Editing a nanobody against bacteriophage Gp15

The target was the bacteriophage Gp15 protein from Bacillota, possibly just one domain of it. The site was a largely helical surface with flanking loops, mixing hydrophobic patches with polar and charged side chains.

Target: MFNVLLDKLPTEYEGFPIDSDFQTGIQLWQILEDETLSNYEKNEMCRELLFLDKDEEGNPIELPDIGVALKGVQWFLSEWYKDRTDGEDNSRVMDYDIDQWRIYSAFRTQYGINLNTDKLHFWEFMGLLNTLNECAFTRIAGIRQQKFTKNMSQDERKALKKIKERYALAEEEENSDADEEAIDTFMKYVKQGN

Starting nanobody: QVQLQESGGGLVQAGGSLRLSCAVSGSTVSDYDMDWYRQAPGKQRELVASLKKSGKTDYADSVKGRFTITRDNAKNTVYLQMNSLKPEDTAVYYCHAWFLSGGFFPLFDFYWGQGTQVTVSS

This is the structural model for those sequences.
Amino acid sequence: MFNVLLDKLPTEYEGFPIDSDFQTGIQLWQILEDETLSNYEKNEMCRELLFLDKDEEGNPIELPDIGVALKGVQWFLSEWYKDRTDGEDNSRVMDYDIDQWRIYSAFRTQYGINLNTDKLHFWEFMGLLNTLNECAFTRIAGIRQQKFTKNMSQDERKALKKIKERYALAEEEENSDADEEAIDTFMKYVKQGN
Amino acid sequence: QVQLQESGGGLVQAGGSLRLSCAVSGSTVSDYDMDWYRQAPGKQRELVASLKKSGKTDYADSVKGRFTITRDNAKNTVYLQMNSLKPEDTAVYYCHAWFLSGGFFPLFDFYWGQGTQVTVSS
Repeated sequence: MFNVLLDKLPTEYEGFPIDSDFQTGIQLWQILEDETLSNYEKNEMCRELLFLDKDEEGNPIELPDIGVALKGVQWFLSEWYKDRTDGEDNSRVMDYDIDQWRIYSAFRTQYGINLNTDKLHFWEFMGLLNTLNECAFTRIAGIRQQKFTKNMSQDERKALKKIKERYALAEEEENSDADEEAIDTFMKYVKQGN
Repeated sequence: QVQLQESGGGLVQAGGSLRLSCAVSGSTVSDYDMDWYRQAPGKQRELVASLKKSGKTDYADSVKGRFTITRDNAKNTVYLQMNSLKPEDTAVYYCHAWFLSGGFFPLFDFYWGQGTQVTVSS
């Protein structure tokens, strides 16, 4: 059982070397979510993306068969976090294209990490992403996840519906100061009402 | 607990037909992308047919026109209809289901059946 405090971050799966950079993990998710790709295309693209086809000397190495490869992809995307959760909302709360500047800025300001230039293992990235202090990204993700409750007034429900609609679409403007101020005001209201 | 149970394998003459079944328990079949894989002795496992949640299907070139993947939501079961079988279709056939969720703690998970043997004789 992996423990980041005790174990080294992995660079291989079942003896097959991998590209463990955080960008690999981002691209794997985007491939798996892409409804325009066939499952055959997803399988092959994910195998080729995660597993290295050359060793450190540049010699070709054989990729794992697709059964091993898919287990490796699942392990790479999920094993960094082994806790449950059957109570979690399965709806989508983030998008690496739409939220790119919010995530970049959060890592820059909270950790001093430049995601554009720094090397970062995917499991480190996911751990840090999921432990961010409050910021524009976490507030918007929280709005997308927020459920309507029976304790909300009609005005609260209308306000929540309106702001959820603003951030629910695939296309979202990044890091607008006006949007952040609106979100901050709304979040104070929702916290009081919930 | 999601479980997949294959059935319908067996011995068949070349040119014959079989229908494989994959019964899903512990969840609703329409929530998953469902695939059939096969593995011949000494070979790597290969994708044979896929059925997305949307209903879109895709097939390996070697089986196009001969195999059909379908879903019966009422029976919570996925089928692989295999026609015009050839000796090279001899393999263990595996049902595979996978699920993707995009929450804060995104889930990617998949389930394999135990497999069912298909043997095509000359």

Numbering runs sequentially along each chain, without an antibody scheme. All structures and effects on binding here were computed, and none was measured.

The first design combined Trp98Gln and Pro106Asp in CDR3, probably leaving the binder gripping more tightly, and became the current lead. Trp98 had rested against the target's Leu32, Asn39 and Lys42, whereas the smaller, polar Gln98 hydrogen-bonded to its Asn43. Asp106 gave up proline's packing on target Trp29 and Met126, so the glutamine looked the likelier contributor.

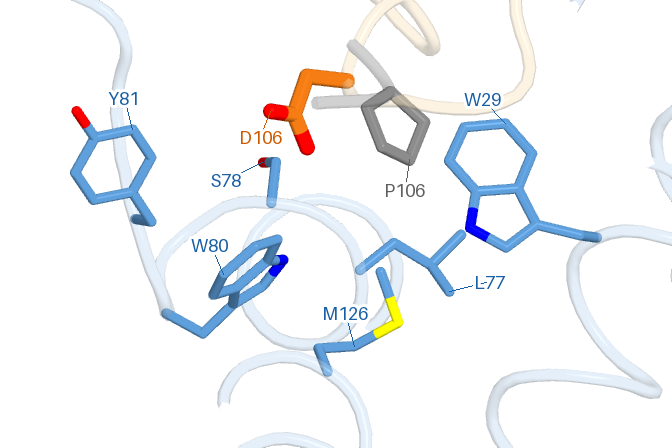
Pro106Asp near target Trp29 and Met126, with the old side chain gray, the new one orange and target residues blue. These views use one predicted model apiece and draw its polar contacts as dashes; some don't hold up in repeat predictions, and the text doesn't count them.

Following Leu107Glu and Phe110Leu, the complex was predicted to be more stable, and both edits were kept. Leu107 had made little contact, but Glu107 formed a salt bridge with target Arg84. Leu110 covered the same target residues as phenylalanine, Leu70, Lys71 and Gln74, suggesting that the ring was dispensable.

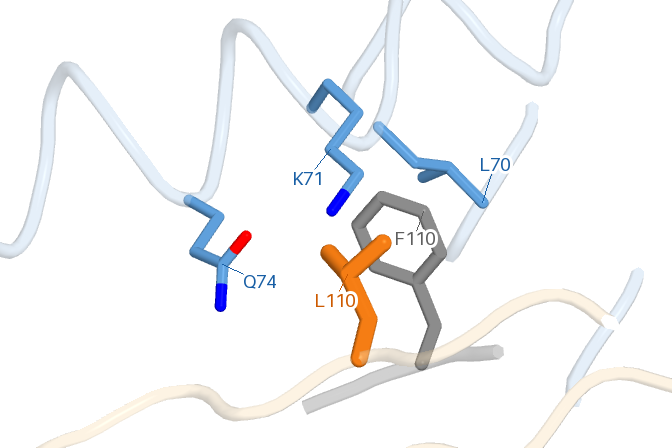
Phe110Leu beside target Leu70, Lys71 and Gln74.

With Phe104Leu, Glu107Ser and Leu110Gln, predicted binding went up, making this the current lead. Leu104 stayed on target Val93 and exchanged Ala141 for Met94. Ser107 surrendered the salt bridge, while Gln110 kept contact with target Leu70 and added a hydrogen bond to Gln74. An amide can both pack and pair with another amide, which may have offset that loss.

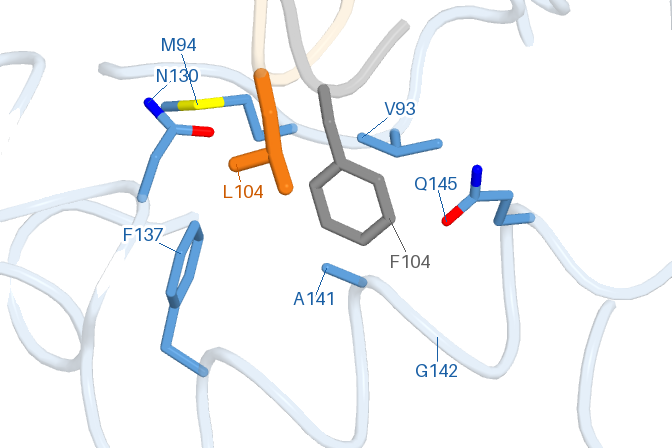
Phe104Leu among target Val93, Met94 and Ala141.

Asp33Leu in CDR1 with Phe108Met gave a far looser predicted binder than the current lead, and was dropped. Leu33 still lay against target Asn39, and Met108 retained phenylalanine's contacts with target Leu32, Val73 and Gln74, even adding backbone hydrogen bonds. The contacts did not explain such a loss, though a flexible methionine may fill that hydrophobic patch less well than a ring.

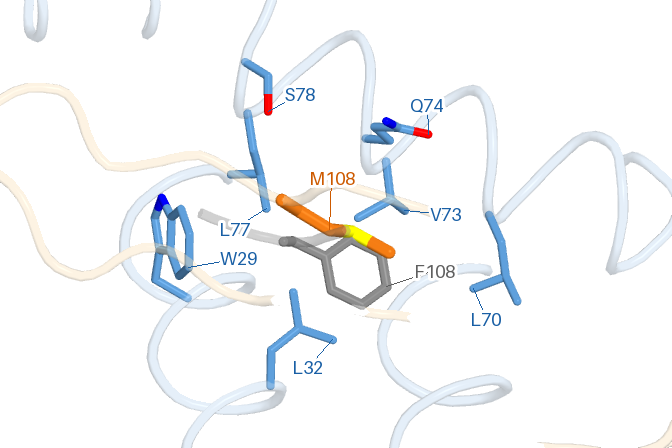
Phe108Met against target Leu32, Val73 and Gln74.

Lys52Phe and Asp58Tyr in CDR2, together with Phe105Trp, probably left binding far weaker and were discarded. Lys52 had donated hydrogen bonds to the target backbone at Glu35 and Leu37, which phenylalanine cannot do. Tyr58 found no lasting partner, and Trp105 lost the packing on target Trp80 and Tyr81. The binder's Asp35 and Tyr37 also lost their hydrogen bonds to target Asn39 and Asn43.

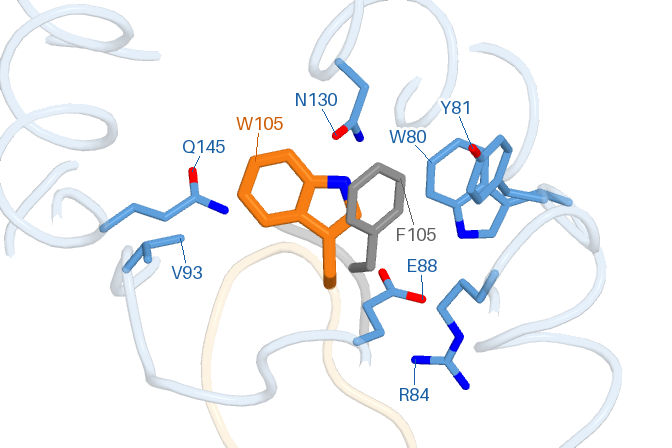
Phe105Trp near target Trp80, Tyr81 and Asn130.

After Lys52Arg and Gly103Leu, the modelled complex was much less stable, so the current lead stood. Arginine preserved the bonds to the target backbone but no longer lay against Ser38. Leu103 packed on target Ser91 and Arg92, which glycine had only grazed, while the binder's Phe105 lost its backbone bond to Arg84. Added bulk may have displaced CDR3.

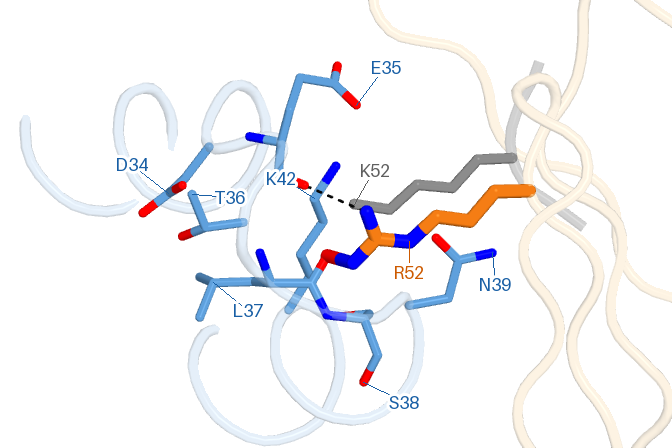
Lys52Arg beside target Glu35, Leu37 and Ser38.

Gly102Phe and Asp106Pro raised predicted binding and were carried forward. Where glycine had hardly reached the target, Phe102 lay against its Glu33 and Arg92 and made a backbone hydrogen bond to Asn90. A ring can rest well on the aliphatic stems of such charged residues. The restored Pro106 packed on target Trp29, as aspartate had by then, and may have stiffened the loop.

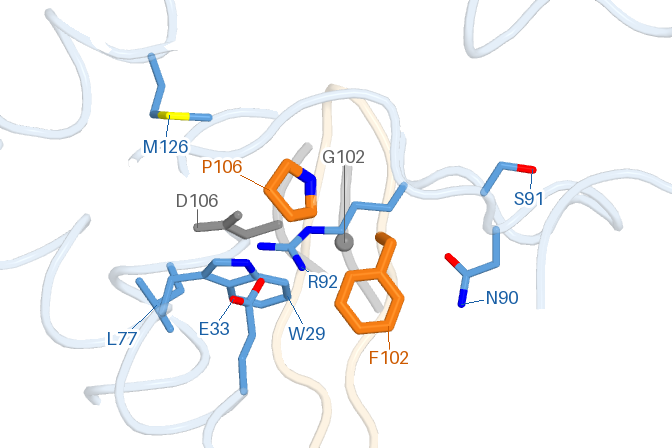
Gly102Phe and Asp106Pro near target Trp29, Glu33, Asn90 and Arg92.

Gly103Asn with Asp109Tyr produced about as tight a predicted binder as the current lead, and was not adopted. Asn103 lost the backbone hydrogen bond that glycine now made with target Ser91, apparently at little net cost. Tyr109, like the aspartate, only brushed target Gln74, so the larger side chain found little to hold.

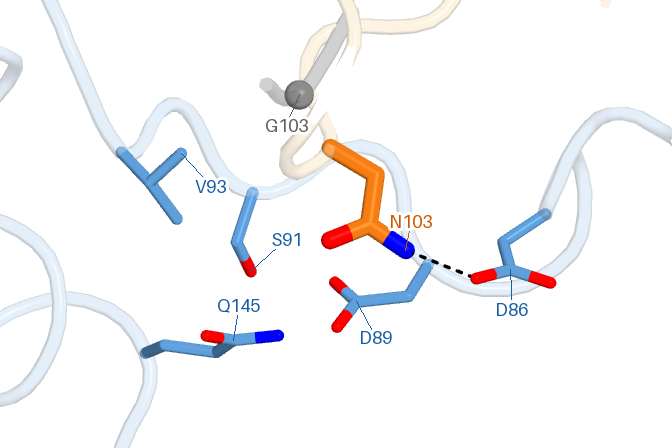
Gly103Asn near target Asp89, Ser91 and Val93.

Leu104Trp and Tyr111Asp probably left binding about as tight, and the current lead stayed. Leu104 had been only skimming target Asn130, whereas tryptophan packed on Thr138 and Ala141 and hydrogen-bonded to Gln145. Neither residue at binder position 111 made lasting contact. The extra contacts brought no evident net gain.

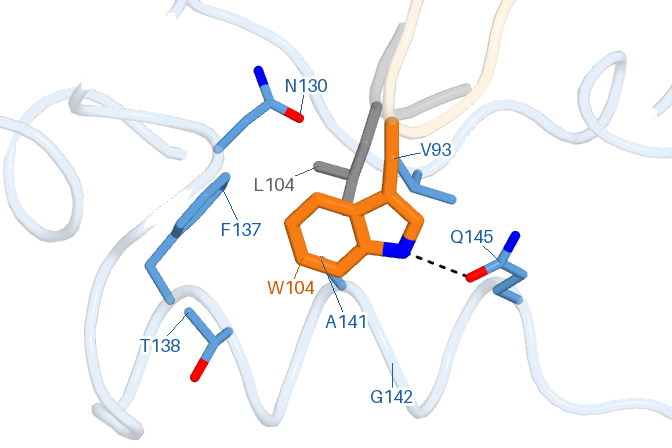
Leu104Trp beside target Thr138, Ala141 and Gln145.

Following Asp33Thr and Gly103Arg, the complex was computed to be far less stable, and both were set aside. Thr33 loosened the contact with target Asn39. Arg103 lost the backbone bond to target Ser91 and brought a positive charge close to Arg84. Since the asparagine design had tolerated losing that bond, repulsion, bulk or the change at position 33 seemed likelier causes.

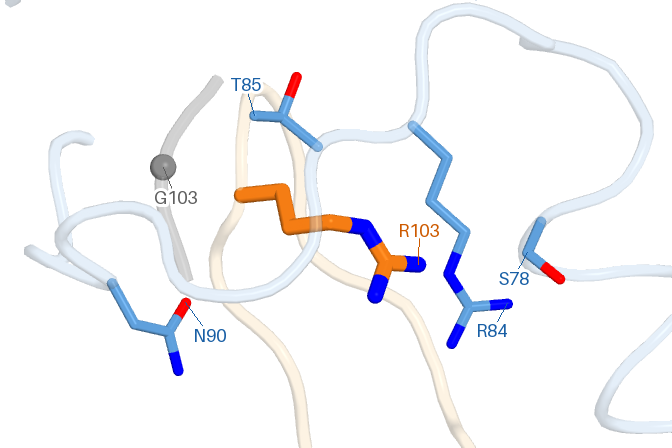
Gly103Arg near target Arg84 and Asn90, with the old binder laid onto the new pose.

Predicted binding rose with Ser101Thr and Gln110Asn, which gave the next current lead. Thr101 stayed as peripheral as serine, near target Trp29 and Asn90. Asn110 kept glutamine's bonds to target Gln74, added one to the backbone of Leu70, and bonded through its own backbone to Lys71. The shorter amide appeared to fit this helix more closely.

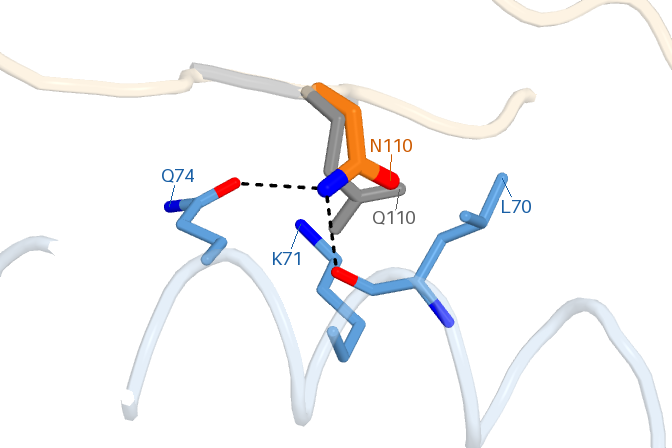
Gln110Asn against target Leu70, Lys71 and Gln74.

The design with Asp35Thr and Asp109Gln was expected to bind about as tightly as the current lead, and was not kept. Thr35 gave up the hydrogen bond to target Asn39, while Gln109 remained at the fringe near target Gln74. That bond seemed expendable, unless small gains such as binder Asp58 settling on target Ser38 compensated.

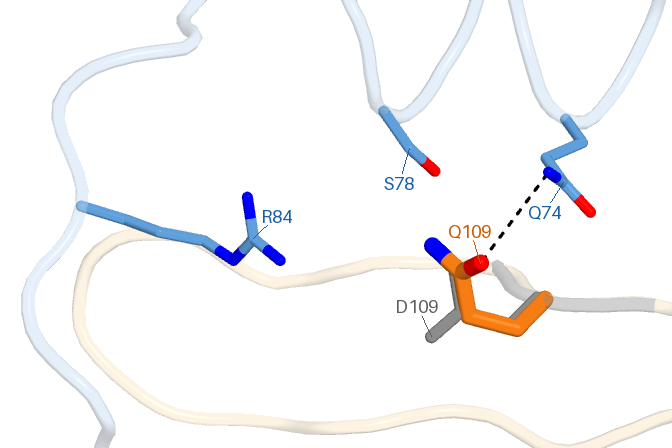
Asp109Gln near target Gln74, Ser78 and Arg84.

Phe102Asp and Asn110Asp probably weakened binding and were dropped. Asp102 formed a salt bridge with target Arg92, but replaced the ring's packing on Glu33 with a clash of like charges. Asp110 lost the side-chain hydrogen bonds to target Gln74 and the Leu70 backbone. A carboxylate cannot donate to a backbone carbonyl as an amide can.

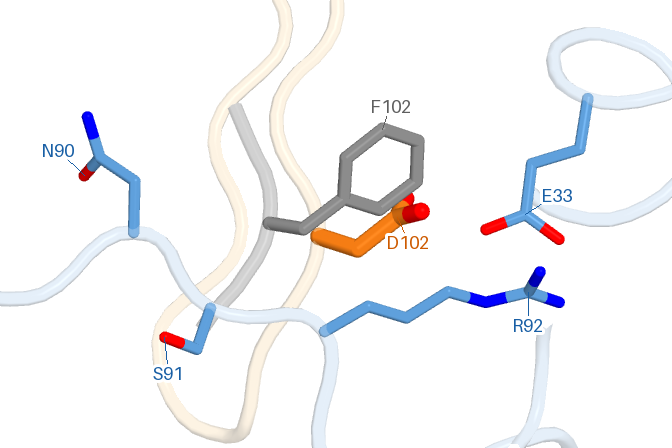
Phe102Asp between target Glu33 and Arg92.

After Thr101Ser, Leu104Met and Asn110Leu, the predicted complex was far less stable, leaving the current lead in place. Ser101 remained marginal, and position 104 moved from target Gln145 to Val93 and Phe137. Leu110 packed on target Leu70, Lys71 and Gln74 but made none of asparagine's hydrogen bonds. Leucine had served in an earlier lead, but packing alone seemed a poor substitute for those bonds.

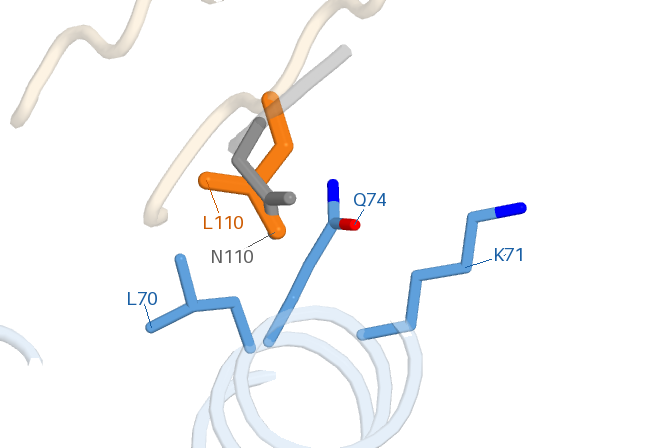
Asn110Leu beside target Leu70, Lys71 and Gln74.

Predicted binding went down with Phe102Arg and Gly103Leu, so neither was retained. Arg102 lost the packing on target Glu33, Asn90 and Arg92, and Leu103 lost the backbone bond to Ser91. Both now made only glancing contact, suggesting that the tip of CDR3 no longer fitted this target loop.

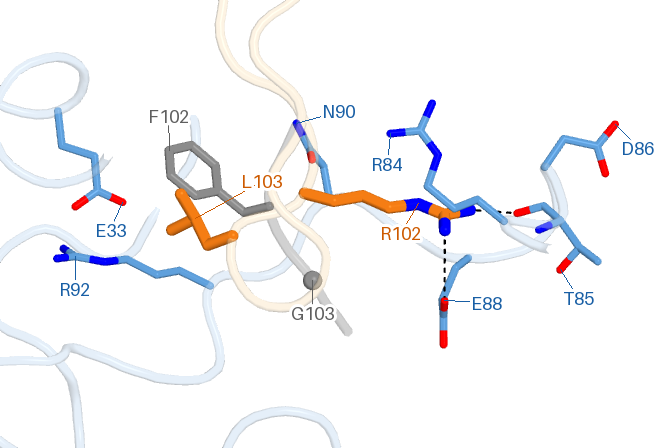
Phe102Arg and Gly103Leu near target Glu33, Asn90 and Arg92.

Ser107Asp with Asn110Trp made a far looser predicted binder than the current lead, and was discarded. Asp107 turned serine's hydrogen bond with target Arg84 into a salt bridge. Trp110 spread over target Leu32, Leu70, Val73 and Gln74 without asparagine's hydrogen bonds, and binder Gln98 lost its bond to Asn43. An acid at position 107 had been tolerated earlier, making the bulky tryptophan the likelier cause.

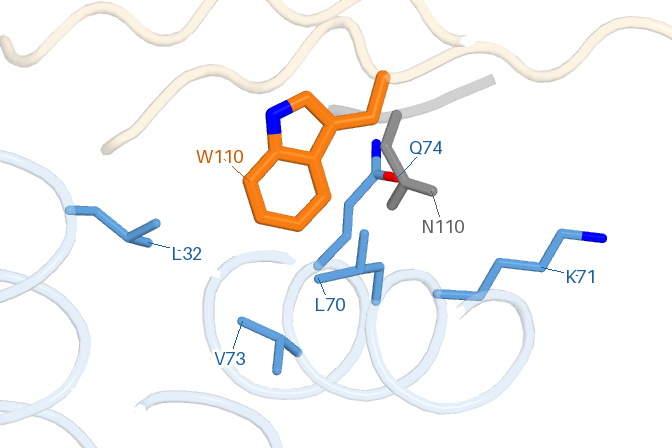
Asn110Trp among target Leu32, Leu70, Val73 and Gln74.

The best design overall was the one that introduced Ser101Thr and Gln110Asn. Relative to the start, it carried Trp98Gln, Ser101Thr, Gly102Phe, Phe104Leu, Leu107Ser and Phe110Asn, all in CDR3. It was predicted to bind far better, with a confidently modelled interface.

Final nanobody: QVQLQESGGGLVQAGGSLRLSCAVSGSTVSDYDMDWYRQAPGKQRELVASLKKSGKTDYADSVKGRFTITRDNAKNTVYLQMNSLKPEDTAVYYCHAQFLTFGLFPSFDNYWGQGTQVTVSS

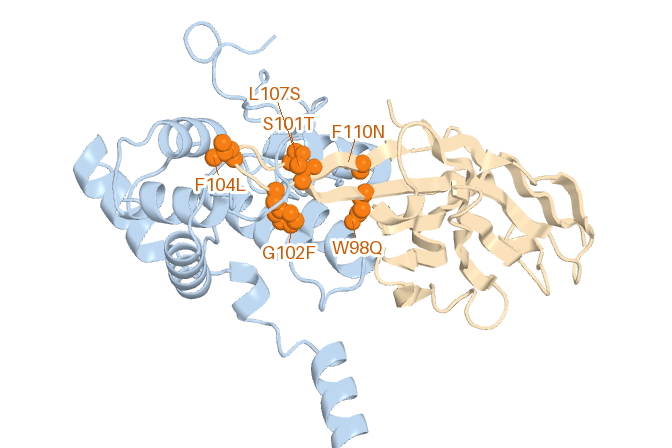
The final complex, with the target pale blue, the binder pale orange and side chains that differ from the start as orange spheres.

Edits always came in groups, so preferences at single positions remain inferences. The predictions favored a CDR3 with hydrophobic side chains on the target's nonpolar surfaces: Leu100 and Pro106 on Trp29, Phe102 along Glu33 and Arg92, Phe105 on Trp80 and Tyr81, and Phe108 on Leu32 and Val73. Alongside these, they favored neutral hydrogen-bonding residues, with Gln98 facing target Asn43, Ser107 facing Arg84 and especially Asn110 against Leu70, Lys71 and Gln74. Outside CDR3, the best model retained Asp33 on target Asn39, Lys52 on the backbone at Glu35 and Leu37, and framework residues Tyr37, Arg45 and Trp112 around Ile66.

Binder positions 104, 109 and 111 looked more forgiving. The predictions argued against charge at 102, leucine or arginine in place of Gly103, and exchanging Asn110 for an acid or a hydrophobe. Designs that replaced Asp33, Lys52, Phe105 or Phe108 also fared poorly, and a new salt bridge or broader packing did not reliably make up for lost fit elsewhere.